# Tuning a minibinder against a Waltera sugar epimerase/dehydratase

A phenylalanine, side by side with a tyrosine on a helix, marks this site on the Waltera nucleoside-diphosphate sugar epimerase/dehydratase. Our 91-residue minibinder meets the largely helical surface mainly with its strands.

Target: MYNGVYTIEQYAYMHDTLMKWLKNKINGKSLGQRLLEMDISKVAIYGANELGKMVYNDIKESDVRVECFVDKNADKYSSSAEEIPVIKPSEISLLEKESYVLITPEYYFYEILTDLREKGITQERIISLAMIV

Starting binder: MKRYKITVQMMKDENGNDRIVARVRNLDTGKVVLADQRPATLVGDEYIAEFEEDGLKVKIIVPEDEYQFGNVIEVTIETDSDDIEIEYEPQ

Computed backbone of the complex, before any changes:
Amino acid sequence: MYNGVYTIEQYAYMHDTLMKWLKNKINGKSLGQRLLEMDISKVAIYGANELGKMVYNDIKESDVRVECFVDKNADKYSSSAEEIPVIKPSEISLLEKESYVLITPEYYFYEILTDLREKGITQERIISLAMIV
Amino acid sequence: MKRYKITVQMMKDENGNDRIVARVRNLDTGKVVLADQRPATLVGDEYIAEFEEDGLKVKIIVPEDEYQFGNVIEVTIETDSDDIEIEYEPQ
């Protein structure tokens, strides 16, 4: 998976989620609006790569607050244009109790979900990009 | 009569085993009353996952030929029952 080789089903899943997101944007529906409809007003975005940054750019146009990014490679993220901190999954206890974790690398959703639960994040606070498109 | 928003996501773990994530929000209180993930068991030609939390039981049924990694169902249910069954319908 790391080298970009995924099953056909995994590629089809990402395409479907991204198409739904695009259709929503064309219809004037943002990820932030969807989150607010779910009574979610603060998130940490799991995944600080291109997809995670695009998700951030959508959400930041709303009243939803992005507390931080979460990424295993937090030490490698240095951006003079970004004001949002990046933390490691091992630092997940630093999240405010009201923050939800939005998992963006959806093909790793189960693995990340399991890891977050083991680190004390209750499952109701964990959502996927697919759940909000 | 209680109102619930139920979100269901079909997934596979890294070994290809089927799992279902369920999230149930009580729309009258705003509270998430169930959030869990469980193996999806194939019984006949249907995948079944059963969830229980604090007396609320939720049974999710997905026909085998409709089970697809990443599919999400969201439904609003009004019910007097603590025993909820949701069958995935193709679109």

Every structure and binding outcome here is computed, not measured. Each round makes substitutions in the template, the best binder so far.

## Round 1: R19E/Q37A

Binder Arg19 rests on target Tyr110, and binder Gln37 on target Leu113. In the prediction, R19E/Q37A seems to diminish affinity sharply. No reliable pose emerges, and we cannot separate the two substitutions.

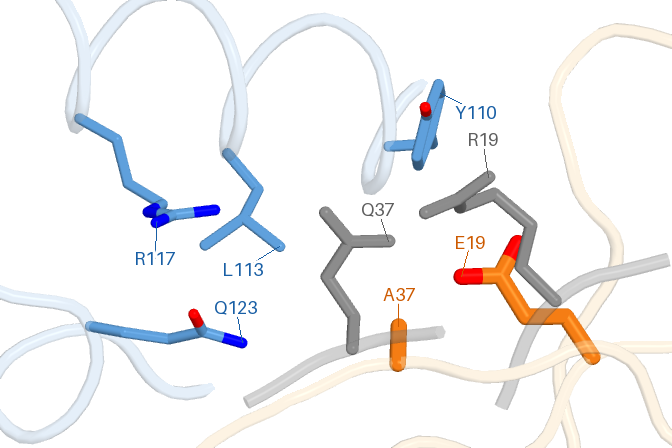
R19E/Q37A near target Tyr110 and Leu113, with old side chains gray, new ones orange and target residues blue. These views use one predicted model apiece and draw its polar contacts as dashes; a bond that most other predictions lack is treated as absent in the text.

## Round 2: R25F

Binder Arg25 hydrogen-bonds to the target's Glu37 backbone, touches Met38 and pairs with Asp39. R25F hurts predicted binding. The docking becomes uncertain, perhaps because phenylalanine offers neither a donor nor a charge.

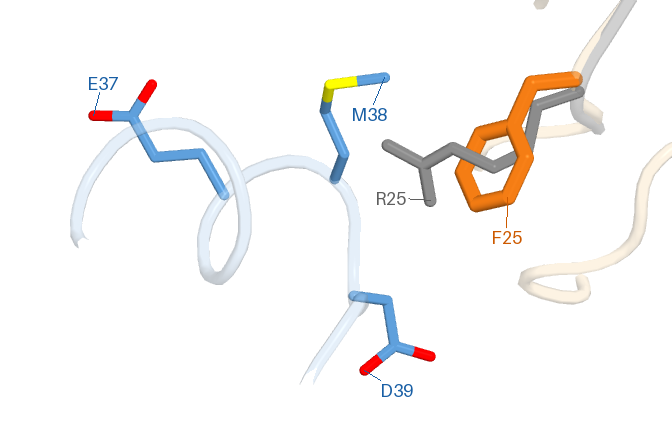
R25F with target Glu37, Met38 and Asp39.

## Round 3: D36T/V72A

Binder Asp36 salt-bridges target Arg117 and bonds through its backbone to target Gln123; binder Val72 leans on target Ala130. The D36T/V72A variant's modelled binding underperforms the template's. It has no dependable pose; lost charge, lost bulk or both could be responsible.

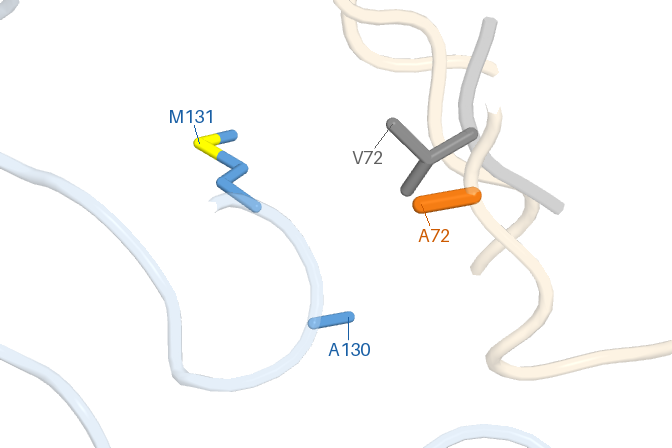
V72A with target Ala130 and Met131.

## Round 4: F69L

From a loop, binder Phe69 lies against target Glu9, Gln10 and Tyr13. Computationally, F69L appears neutral. Leucine keeps only the Glu9 contact, while binder Gln9 picks up target Phe109. The ring seems dispensable, but the template stays.

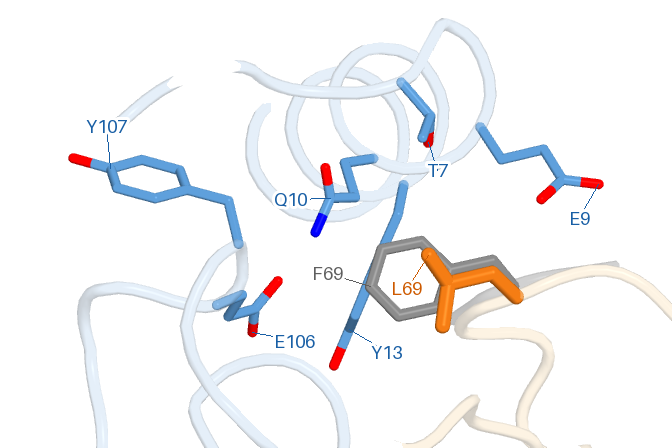
F69L with target Glu9, Gln10, Tyr13 and Tyr107.

## Round 5: R23K

Binder Arg23 donates a hydrogen bond to the target's Glu124 backbone. The R23K variant is predicted to engage far less strongly than the template, and cannot be placed with confidence. Since the charge survives, arginine's reach and multiple donors probably matter.

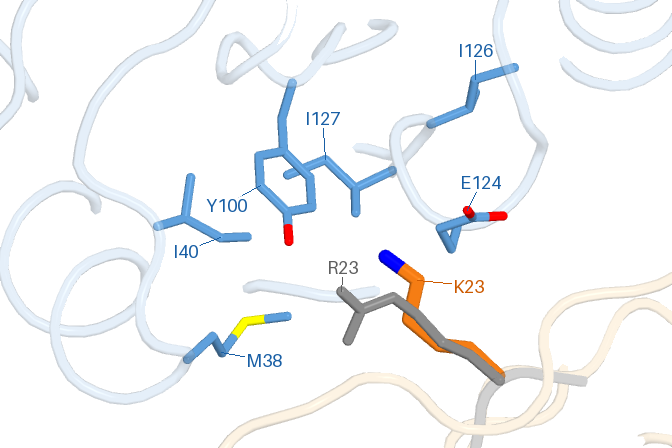
R23K with target Tyr100, Glu124 and Ile127.

## Round 6: Q37N

Binder Gln37, on the third strand, touches target Leu113. The Q37N variant is expected to bind far more avidly than the template. The shorter amide hydrogen-bonds to target Gln123, plausibly seating the sheet better. Binder Thr7, Gln9 and Arg23 gain packing against target Met131, Phe109 and Ile127 respectively, although Gln9 loses its bond to target Tyr13. This becomes the template.

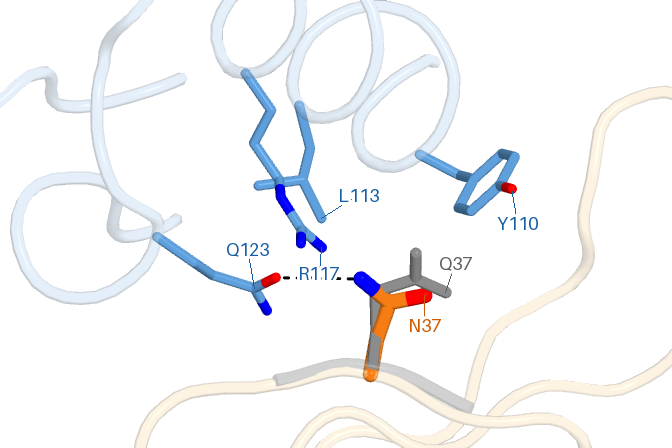
Q37N with target Leu113, Arg117 and Gln123.

## Round 7: R25H/A35L

Binder Arg25 now contacts target Glu37 and Met38, and binder Ala35 nestles against target Gln123 and Glu124. R25H/A35L seems to cut predicted affinity severely. No convincing complex forms; histidine may fall short, leucine may crowd its neighbors, or both.

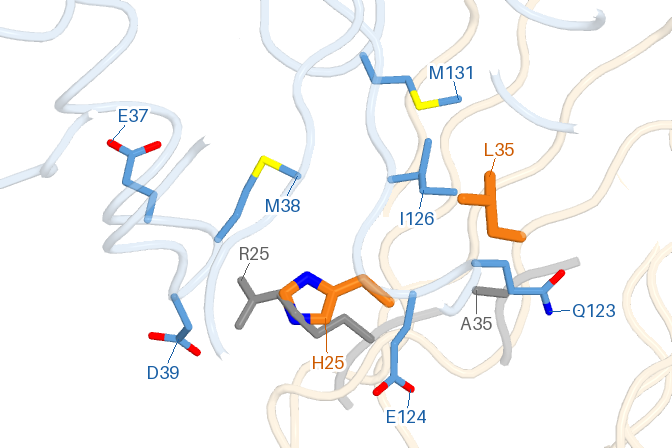
R25H/A35L with target Glu37, Met38, Gln123 and Glu124.

## Round 8: R25Y

Here R25Y alone replaces the binder arginine that bonds to the target's Glu37 backbone. It hurts computed binding badly. Tyrosine still touches target Met38 but bonds to that residue's backbone instead. Binder Arg19 gains a bond to target Tyr110, and binder Val21 replaces Gln9 on target Phe109. A ring apparently cannot stand in for a flexible cation beside this acidic stretch.

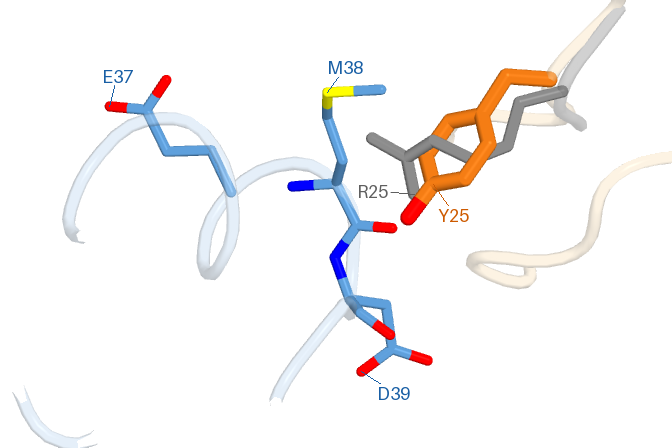
R25Y with target Glu37, Met38 and Asp39.

## Round 9: R23P

Binder Arg23 now lies along target Ile127 as well as bonding to the Glu124 backbone. The R23P variant's predicted binding falls far below the template's. Its pose is unresolved; proline removes the donors and probably distorts the strand.

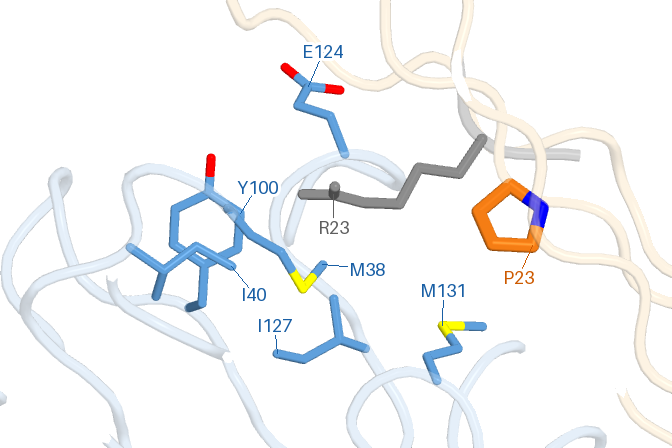
R23P with target Glu124 and Ile127.

## Round 10: Q9N

Binder Gln9 touches target Phe109 and hydrogen-bonds to Ser128. In the model, Q9N appears to compromise binding greatly. Asparagine keeps Ser128 but trades Phe109 for Met131, which binder Thr7 leaves; binder Phe69 gains target Glu9. A short polar group likely covers this hydrophobic patch poorly.

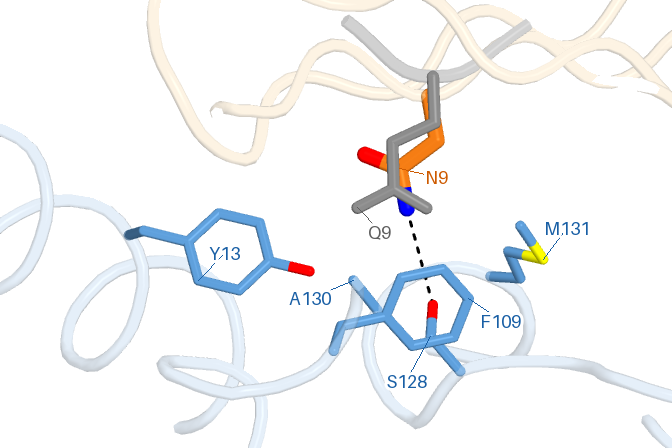
Q9N with target Phe109, Ser128 and Met131.

## Round 11: V32I

Binder Val32 sits against target Glu124. The V32I variant is computed to engage less strongly than the template. Isoleucine keeps that contact and binder Gln9 regains its bond to target Tyr13, so the contacts leave the decline unexplained.

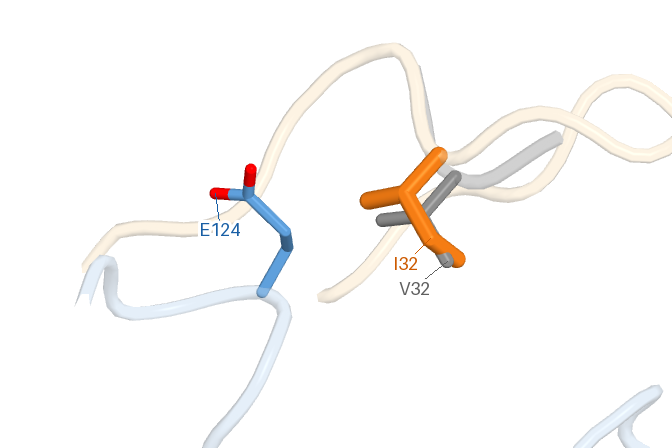
V32I with target Glu124.

## Round 12: D36R

Binder Asp36 still pairs with target Arg117. The D36R variant is expected to bind less avidly than the template. The backbone bond to target Gln123 survives, but the salt bridge goes, the likeliest cause. Target Tyr13 also loses binder Phe69 and gains a bond from binder Gln9.

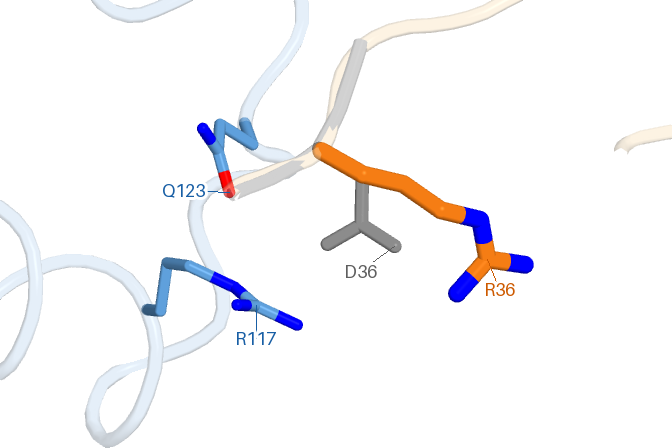
D36R with target Arg117 and Gln123.

## Round 13: E74M

Binder Glu74 forms a salt bridge with target Arg34. E74M seems to lower modelled affinity steeply. No trustworthy pose remains, suggesting that this charge pair anchors the binder in a way neutral methionine cannot.

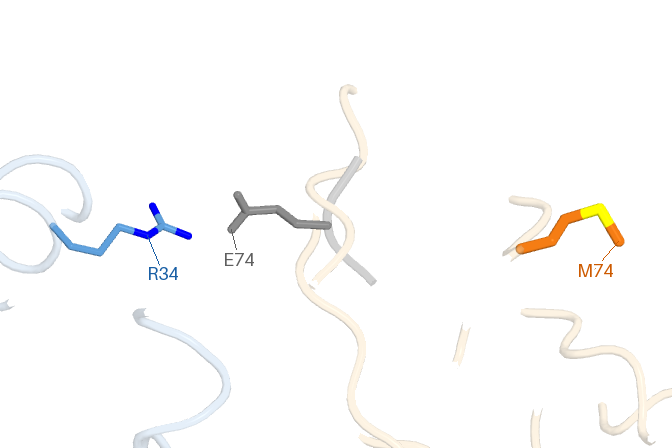
E74M, laid onto the earlier design's pose, with target Arg34.

## Round 14: Q9L/K12R

Binder Gln9 contacts target Phe109 and Ser128, while binder Lys12 only grazes target Tyr110. Q9L/K12R helps predicted binding. Leucine gives up the Ser128 bond but spans Phe109 and Met131, and binder Val21 joins it on Met131. Binder Arg12 salt-bridges target Glu9. Better hydrophobic cover and the new charge pair could each contribute, though neither is isolated. Both carry forward in the new template.

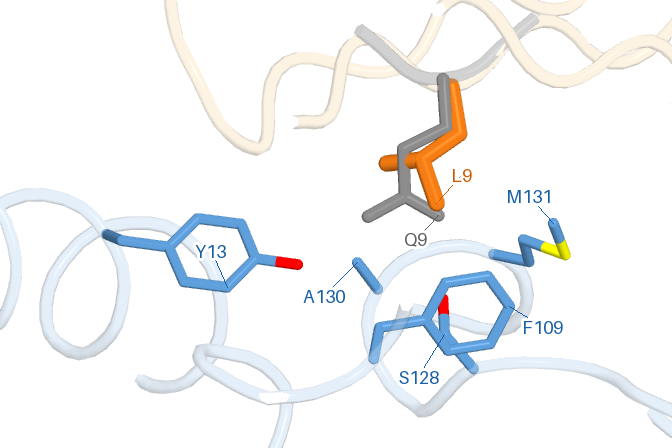
Q9L with target Phe109, Ser128 and Met131.

## Round 15: D36N/Q68G

Binder Asp36 holds target Arg117, and binder Gln68 just brushes target Asp16. The D36N/Q68G variant's computed binding trails the template's. Asparagine keeps the backbone bond to target Gln123 but reduces the salt bridge to a hydrogen bond, while glycine makes no lasting contact. Lost charge fits the pattern at position 36, though a looser loop may contribute.

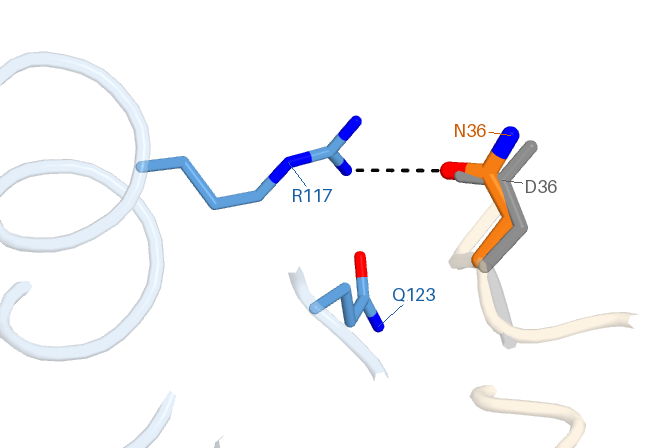
D36N with target Arg117 and Gln123.

## Round 16: R19E

Binder Arg19, still on target Tyr110, now changes alone. R19E appears to weaken predicted binding considerably. Glutamate still touches the ring. Binder Val21 loses target Met131, while binder Met11 gains target Tyr13 and binder Asn37 bonds to target Arg117. These shifts explain little; an anion may simply suit the aromatic ring and neighboring target Glu111 less well.

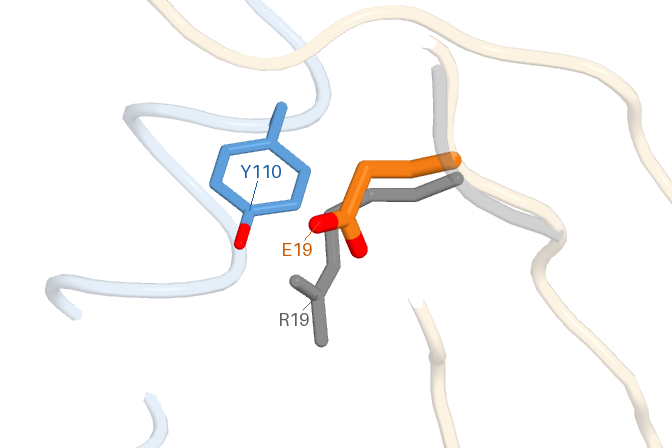
R19E with target Tyr110.

## Round 17: D36R

D36R again replaces the binder aspartate paired with target Arg117, now in the template carrying Leu9 and Arg12. The variant is predicted to engage far less strongly than that template. The backbone bond to target Gln123 persists, but binder Arg36 sits close to target Arg117, presumably turning attraction into repulsion.

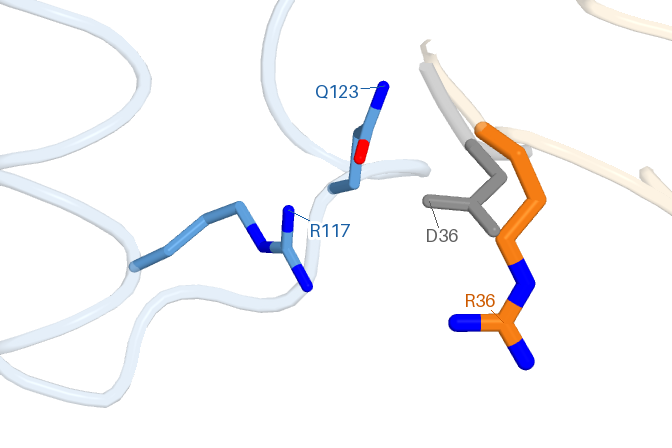
D36R with target Arg117 and Gln123.

## What this target wants

The best design is Q9L/K12R/Q37N, with a confidently modelled interface and predicted binding far better than the starting binder's.

Final binder: MKRYKITVLMMRDENGNDRIVARVRNLDTGKVVLADNRPATLVGDEYIAEFEEDGLKVKIIVPEDEYQFGNVIEVTIETDSDDIEIEYEPQ

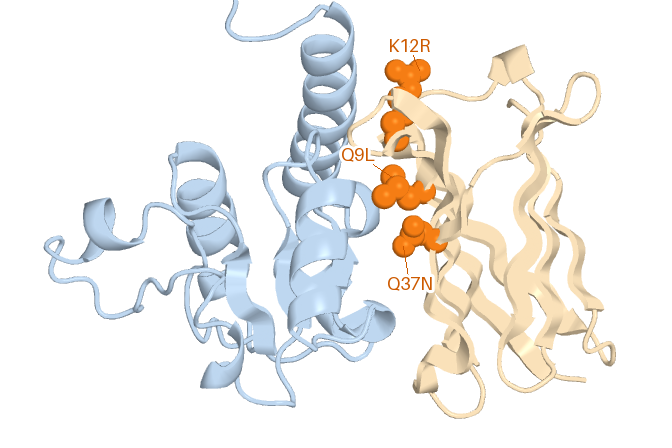
The final complex, target pale blue and binder pale orange, with side chains that differ from the start as orange spheres.

The predictions favor a hydrophobic patch supported by well-matched polar contacts. On the binder, they favor asparagine at 37 for target Gln123, and acids at 36 and 74 for target Arg117 and Arg34. Arginine is preferred at 19 against target Tyr110, and at 23 and 25 for the target's Glu124 and Glu37 backbones, with Arg25 also reaching target Asp39. Leucine at 9, over target Phe109 and Met131, and arginine at 12, facing target Glu9, are favored as a pair. Position 69 tolerates leucine in the starting design.

The predictions argue against reversing charge at binder positions 19 or 36, removing it at 74, placing rings at 25, or using lysine or proline at 23. Even modest changes, such as asparagine at 9 or isoleucine at 32, are expected to cost affinity.